User: What chemical problem does a binder face on the bacterial GTPase Der C-terminal KH-domain-like domain-containing protein?

Target: MVKTLQSIEAANVVILVLDAQQDFSEQDAHLAGFVLERGKALVVAVNKWDGMSEDAREQAKRSLTRKLGFLSYARFHYISALHGRGLTALFASVDKAYRAANIKLTTPRLTRTLIAAVEQQVPPRKGLVRPKMRYAHQGGMNPPIVVVHGNALGAVPESYRRYLESKFREAFELQGTPLRIEFRTGRNPYAES

Starting minibinder: NFFRAFIQKNIAGVYYTFTFDKDEDTGEVKVEVEVRLEGGDDEELEEELRAKAQAEAEAMVAEAKRRGLSFNQLVVNVMSRMQDSGDDDDN

Computed backbone of the complex, before any changes:
């Protein structure tokens, strides 16, 4: 177990291989959670798919959604390694996840996306305070970090953070990498005097 | 340019973790295998299975090098071969 976690820490991309013909375990969910927590690019391969009935496939998909649904950032591939099915798409996703984790995004592109997202759905008010988002820039890679600057950003609820994450992921095709959003509240000059 | 792939598979309650380290400058590939039993309280069996899987994985890396197989083909072979350890001869 310790070596497994150390290997994940060192990895550029994790391929989590699941057996479609076996029950998905708590260990699968725990390891997937660790991959996400460490910010690692991830692709999921659900193997032995071609040996399953349609009823078994539907049950497996329901179980995957229930147990691994928190991996919304990762592409799931249903494959047969033995029969060579689905492998081209799998490795294409591995390459995409690696590139997404190392993407470089300019401040103008991030800010335009931020403003469009805010225009579509404004941040909710908390009491008398409405968060105001001014601009965004990239704060890191592997995983990508988007730093949003504005006023009263401490009032932004987690649901709105997830909304922004979805919008950035869609706009920049960030499938396979976690995406982190950090908020920075601007200093109020009059509060300093 | 260092690519690492991490693969976990479950065979009848035995979890195999394969880590592949490819040195993009030299092309050298190293594999490391870790084993954990579901409910696992048998460290001797885990080490026995790990040593066997490690030797087999290293043999597959050497075979891939002799045949000029791509890194992706090696990873596929490991996924296919190690899954069916109870069903021999998928060659």
């Amino acid at each position: 177990m310790v070596k497994t976690l150390q290997s994940i820490e060192a990895a550029n991309v994790v391929i989590l291989v699941l057996d479609a013909q076996q029950d998905f375990s708590e260990q699968d969910a725990h390891l997937a959670g660790f991959v996400l927590e460490r910010g690692k690019a991830l692709v999921v391969a659900v193997n032995k798919w071609d040996g399953m009935s349609e009823d078994a496939r539907e049950q497996a998909k329901r179980s995957l959604t229930r147990k691994l649904g928190f991996l919304s950032y990762a592409r799931f591939h249903y494959i047969s390694a033995l029969h060579g099915r689905g492998l081209t798409a799998l490795f294409a996703s591995v390459d995409k996840a690696y590139r997404a984790a190392n993407i470089k995004l300019t401040t103008p592109r991030l800010t335009r996306t931020l403003i469009a997202a805010v225009e579509q759905q404004v941040p909710p008010r908390k009491g008398l305070v409405r968060p105001k988002m001014r601009y965004a820039h990239q704060g890191g890679m592997n995983p990508p970090i988007v730093v949003v600057h504005g006023n009263a950003l401490g009032a932004v609820p987690e649901s709105y953070r997830r909304y922004l994450e979805s919008k950035f992921r869609e706009a920049f095709e960030l499938q396979g990498t976690p995406l982190r959003i950090e908020f920075r509240t601007g200093r109020n000059p009059y509060a300093e005097s | 340019n260092f690519f690492r792939a991490f693969i976990q598979k479950n065979i009848a309650g035995v979890y195999y973790t394969f880590t592949f380290d490819k040195d993009e400058d030299t092309g050298e590939v190293k594999v490391e295998v870790e084993v954990r039993l579901e409910g696992g309280d048998d460290e001797e069996l885990e080490e026995e299975l790990r040593a066997k899987a490690q030797a087999e994985a290293e043999a597959m890396v050497a075979e891939a090098k002799r045949r000029g197989l791509s890194f992706n083909q090696l990873v596929v072979n490991v996924m296919s071969r190690m899954q069916d350890s109870g069903d021999d001869d998928d060659n």

Model: The site mixes hydrophobic strands and helices with polar loops, so a binder must cover greasy surface without leaving buried polar groups unpaired. All structures and outcomes here are computed, and none has been measured.

User: What happens with leucine in place of the binder's Ile7?

Model: Ile7 grazes target Ile15 and Val17. The calculation strongly disfavors the mutation, so the starting design remains the baseline. No reliable pose emerges; perhaps this strand position needs isoleucine's branching near the backbone.

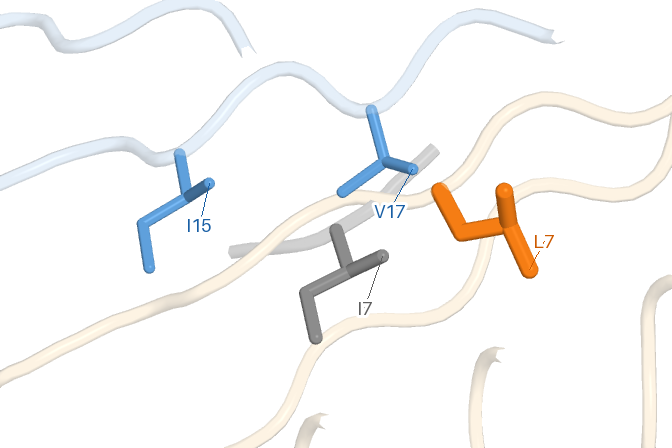
Leucine (orange) in place of Ile7 (gray), with target Ile15 and Val17 in blue. Each close-up shows one of several predicted models, with close polar atoms joined by dashes; the text counts only contacts that most of the models share.

User: And leucine in place of Phe6, with tyrosine in place of Ile7?

Model: Both original residues brush target Ile15, and Ile7 also Val17. The pair comes out far behind the baseline in the prediction. Its placement is uncertain, and neither mutation can be blamed alone.

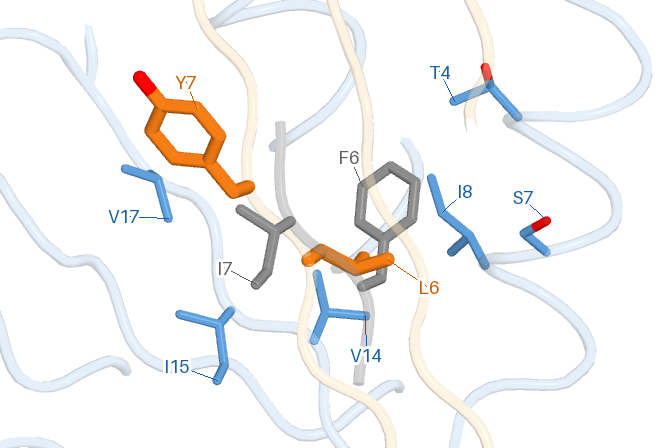
Leucine in place of Phe6 and tyrosine in place of Ile7, overlaid on the earlier pose near target Ile15 and Val17.

User: What about tyrosine in place of Phe6?

Model: Phe6 only skims target Ile15, and the variant is about level by the score. Tyrosine rests against Ile15, but the binder loses contacts with target Thr4 and Ser7, possibly cancelling any gain.

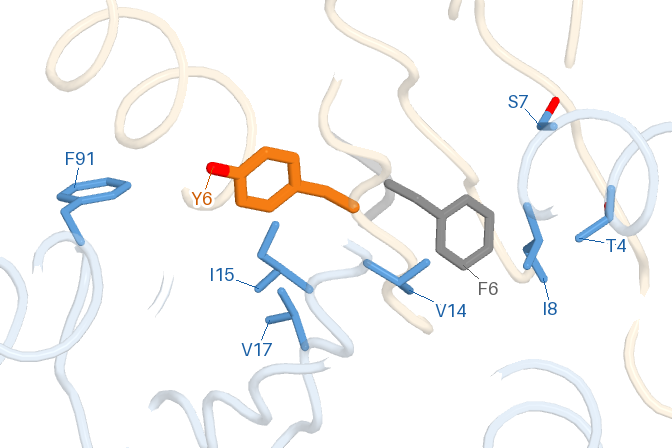
Tyrosine in place of Phe6, near target Thr4, Ser7 and Ile15.

User: And asparagine in place of Phe6?

Model: Replacing that ring beside target Ile15 gives a far poorer predicted binder, with no dependable pose. A small polar amide probably suits these hydrophobic surroundings badly.

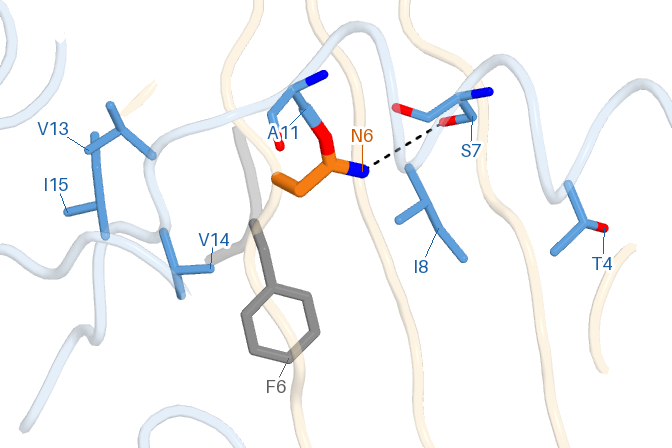
Asparagine in place of Phe6, near target Val13, Val14 and Ile15.

User: What does threonine in place of Phe3 do?

Model: Phe3 lightly touches target Asn12 and Val13. This step is favored by the calculation and becomes the baseline. Thr3 sits against target Ala11 and hydrogen-bonds through its backbone to Asn12, so threonine's preference for strands may help the chains pair.

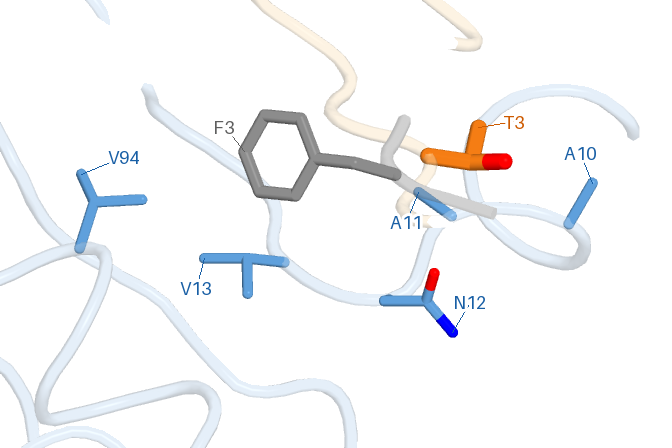
Threonine in place of Phe3, near target Ala11, Asn12 and Val13.

User: How about lysine in place of Arg4, with phenylalanine in place of Gln8?

Model: Arg4 contacts target Val94 and forms a salt bridge with Asp95; Gln8 lies against target Val17. The prediction is essentially unchanged, and the baseline stays. Both valine contacts survive without the salt bridge, which may be dispensable or compensated for.

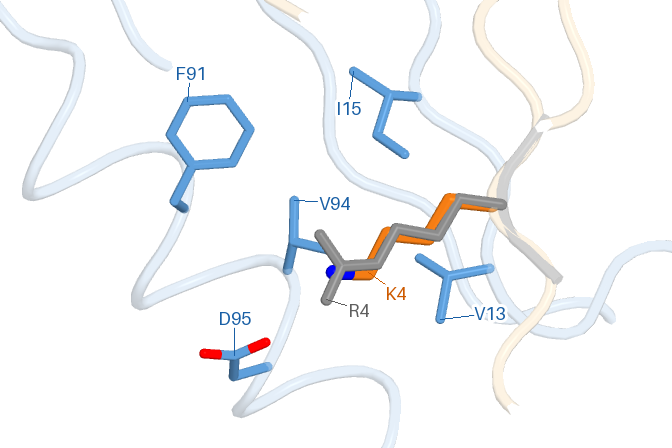
Lysine in place of Arg4, near target Val94 and Asp95.

User: And isoleucine in place of both Phe2 and Phe6?

Model: Phe2 meets target Asn12 and Tyr98, while Phe6 now rests on target Ile15. The variant is inferior by the score. The pose shifts, gaining backbone hydrogen bonds along the target strand but losing Thr3's contacts, which may be the greater cost.

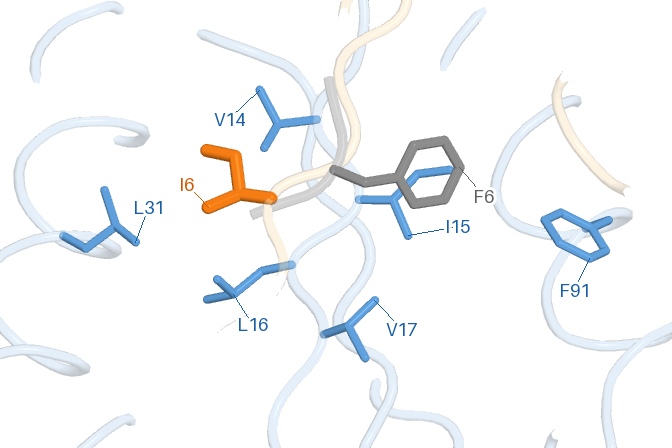
Isoleucine in place of Phe6, near target Val14, Ile15, Leu16 and Val17.

User: What about histidine in place of Tyr15?

Model: Tyr15 hydrogen-bonds to target Ser25 and Asp28 and lies against Gln27 and Leu31. The mutation is predicted to destabilize the complex greatly, leaving no trustworthy pose. Histidine may be too short to reach those partners.

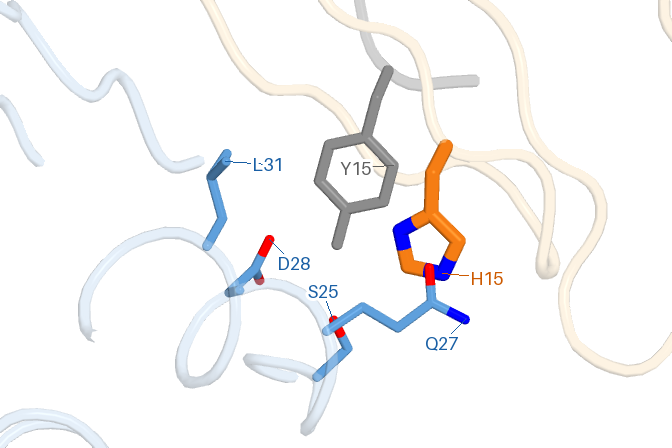
Histidine in place of Tyr15, near target Ser25, Gln27, Asp28 and Leu31.

User: And tryptophan in place of Gln83?

Model: Gln83 nestles against target Asn47 and hydrogen-bonds to it. Tryptophan comes out behind in the prediction. It merely grazes Asn47, and binder Met79 loses target Val17, suggesting that the bulky ring fits poorly.

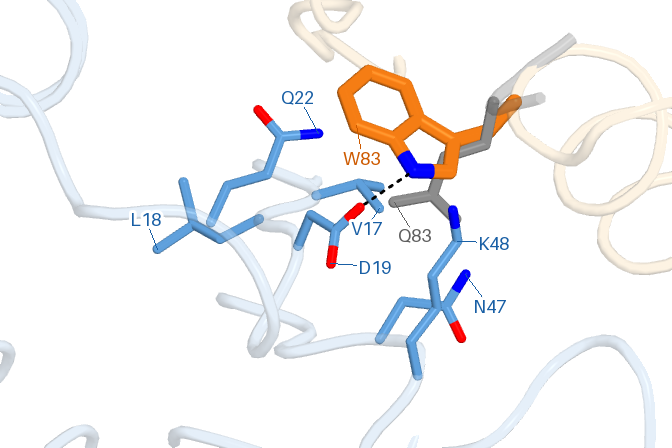
Tryptophan in place of Gln83, near target Val17, Asn47 and Lys48.

User: What follows from arginine in place of Thr19, with lysine in place of Arg36?

Model: Thr19 brushes target Ser7; Arg36 contacts target Met1 and hydrogen-bonds to Gln27. The pair makes a better predicted binder and is carried forward. Arg19 lies across target Ser7 and Ala10, while Lys36 keeps the Met1 contact. Arginine's reach may help, though this step doesn't isolate it.

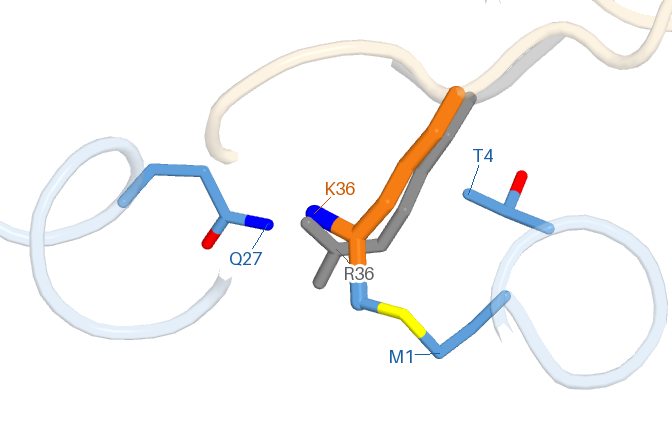
Lysine in place of Arg36, near target Met1 and Gln27.

User: Then glutamate in place of Arg19, with arginine in place of Lys36?

Model: The outgoing residues cover target Ser7, Ala10 and Met1. The calculation disfavors this pair. Arg36 retains Met1, but Glu19 scarcely reaches the other two, so the shorter side chain may be responsible.

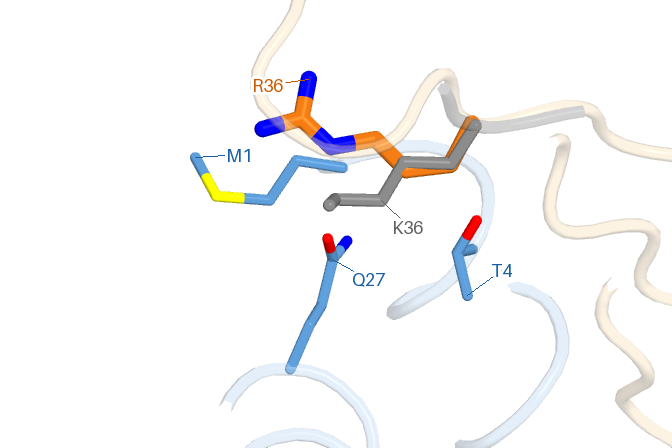
Arginine in place of Lys36, near target Met1, Thr4 and Gln27.

User: How does leucine in place of Glu38 fare?

Model: Glu38, in a binder loop, hydrogen-bonds to target Ser25 and touches Gln27. The result is a poorer predicted binder. Leucine keeps the Gln27 contact but cannot bond to Ser25, and binder Asn10 loses its bond to target Gln22; these losses may contribute.

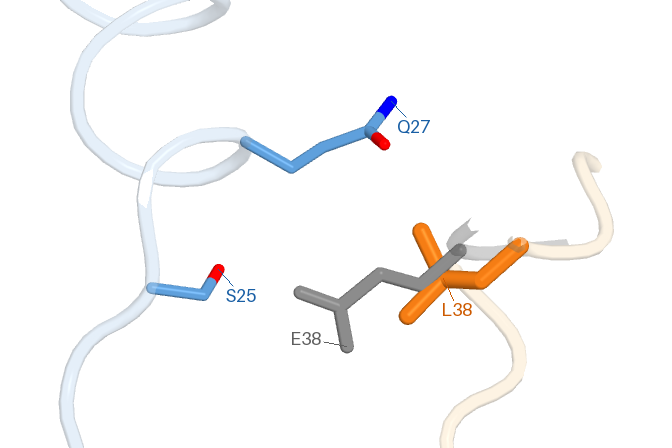
Leucine in place of Glu38, near target Ser25 and Gln27.

User: And leucine in place of Phe6 by itself?

Model: In this baseline Phe6 rests on target Ile15 and Val17. Leucine comes out ahead in the prediction and is kept. It holds both contacts, and binder Thr3 gains a backbone hydrogen bond with target Val13. A smaller hydrophobic group may let the strands settle together.

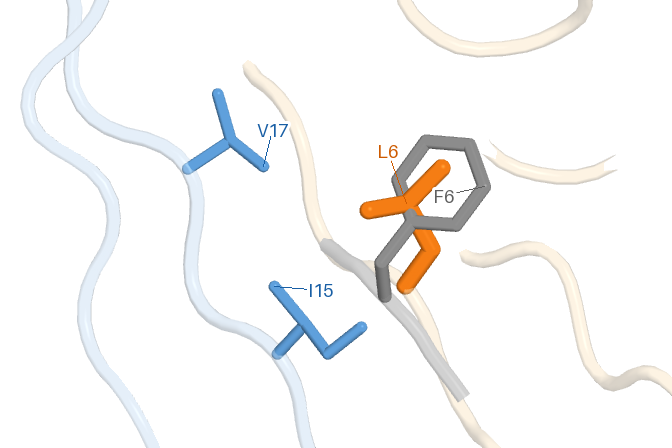
Leucine in place of Phe6, near target Ile15 and Val17.

User: What about proline in place of Ile7, with phenylalanine in place of Tyr15?

Model: Ile7 now contacts target Ile8, Val14 and Leu16 and pairs its backbone with Ile15 and Val17. Tyr15 still bonds to target Ser25 and Asp28. The variant is far inferior by the score and cannot be placed confidently. Proline lacks a backbone NH and phenylalanine a hydroxyl, so either could break hydrogen bonds.

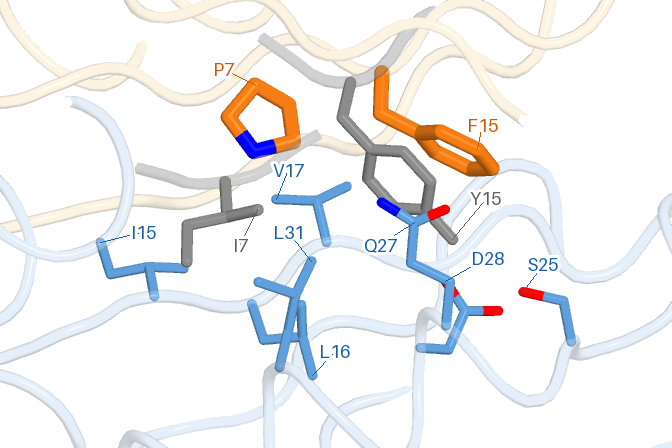
Proline in place of Ile7 and phenylalanine in place of Tyr15, overlaid on the earlier pose near target Ile15, Val17, Ser25 and Asp28.

User: And arginine in place of Lys36 alone?

Model: Lys36 leans on target Met1. The calculation has no real preference, so lysine stays. Arginine makes the same contact, which suggests that position 19 drove both earlier steps involving this swap.

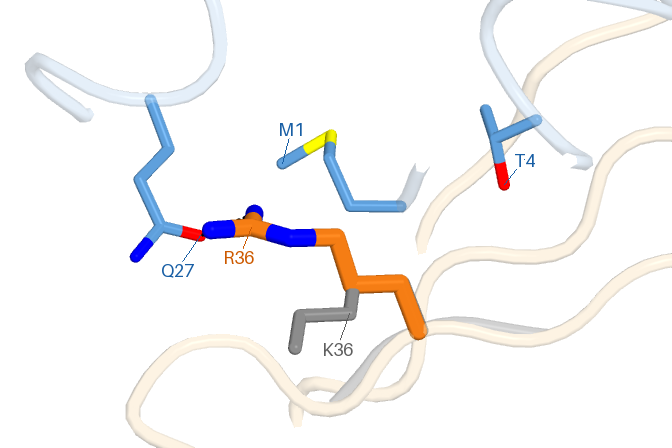
Arginine in place of Lys36, near target Met1 and Thr4.

User: What does leucine in place of Arg4 do?

Model: Arg4 still touches target Val94 and pairs with Asp95. The mutation is predicted to stabilize the complex and joins the baseline. Leu4 lies against target Val13 and Ile15, and binder Phe2 and Thr3 gain contacts. Covering hydrophobic strand residues probably outweighs the salt bridge.

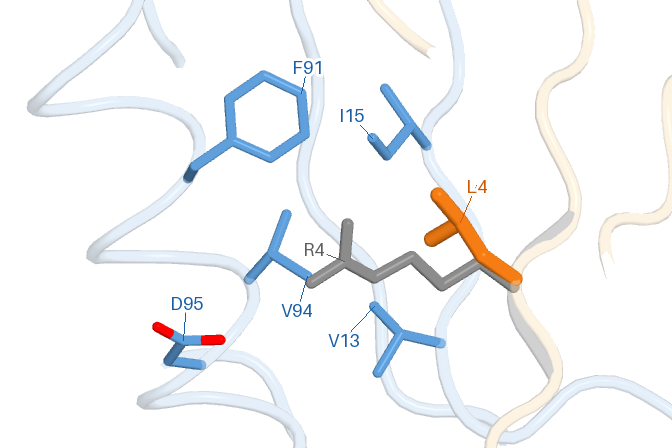
Leucine in place of Arg4, near target Val13, Ile15, Val94 and Asp95.

User: And threonine in place of Glu38, with phenylalanine in place of Gln83?

Model: Glu38 bonds to target Ser25 and touches Gln27; Gln83 bonds to target Asn47 and touches Lys48. The prediction is roughly a tie, so the baseline stands. Thr38 has no lasting contact and Phe83 just grazes Lys48. The contacts don't explain why this costs so little.

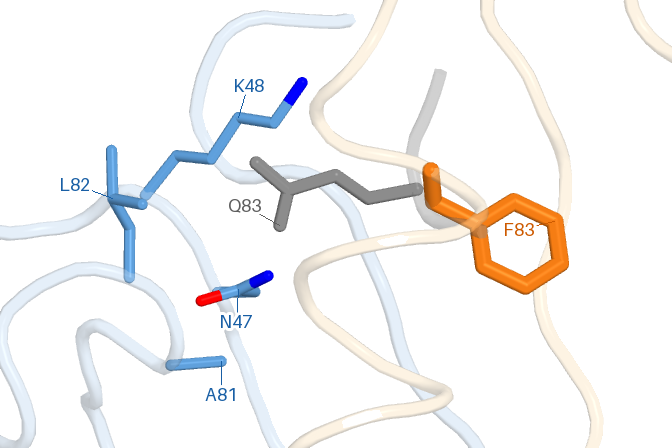
Phenylalanine in place of Gln83, near target Asn47 and Lys48.

User: Which design ranks highest overall?

Model: The one with threonine in place of Phe3, leucine in place of Arg4 and Phe6, arginine in place of Thr19 and lysine in place of Arg36. It is a far better predicted binder than the start, with a confidently modelled interface.

Its sequence: NFTLALIQKNIAGVYYTFRFDKDEDTGEVKVEVEVKLEGGDDEELEEELRAKAQAEAEAMVAEAKRRGLSFNQLVVNVMSRMQDSGDDDDN

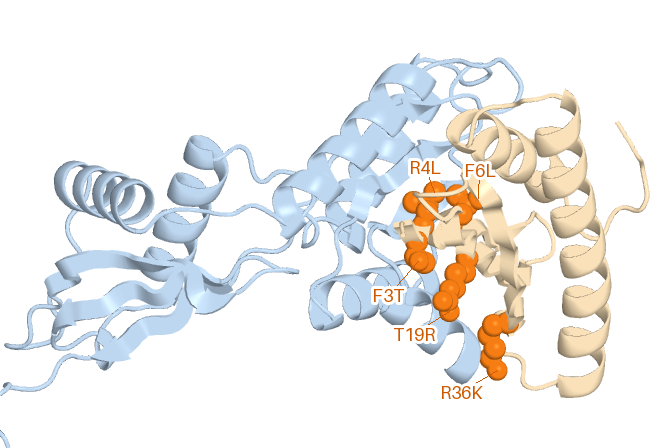
The whole complex, with the target pale blue, the binder pale orange and side chains differing from the start as orange spheres.

User: So what does this target want from a binder?

Model: The predictions favor a binder strand whose backbone, at Thr3, Ala5 and Ile7, pairs with the target between Asn12 and Val17. They prefer compact threonine at binder position 3, hydrophobic leucines at 4 and 6, and isoleucine at 7. They also favor Tyr15 for hydrogen bonds to target Ser25 and Asp28, and probably a long arginine at 19.

The binder's helix sets Val75 and Val76 against target Phe91, and Asp84 against target Lys48, although no step tests these. Glu38 and Gln83 supply polar contacts, but can be replaced together at little predicted cost.

The calculations argue against asparagine at 6, even the conservative leucine at 7, histidine at 15, leucine at 38 and tryptophan at 83. Proline in the pairing strand and glutamate at 19 are also suspect, though each appears only alongside another mutation.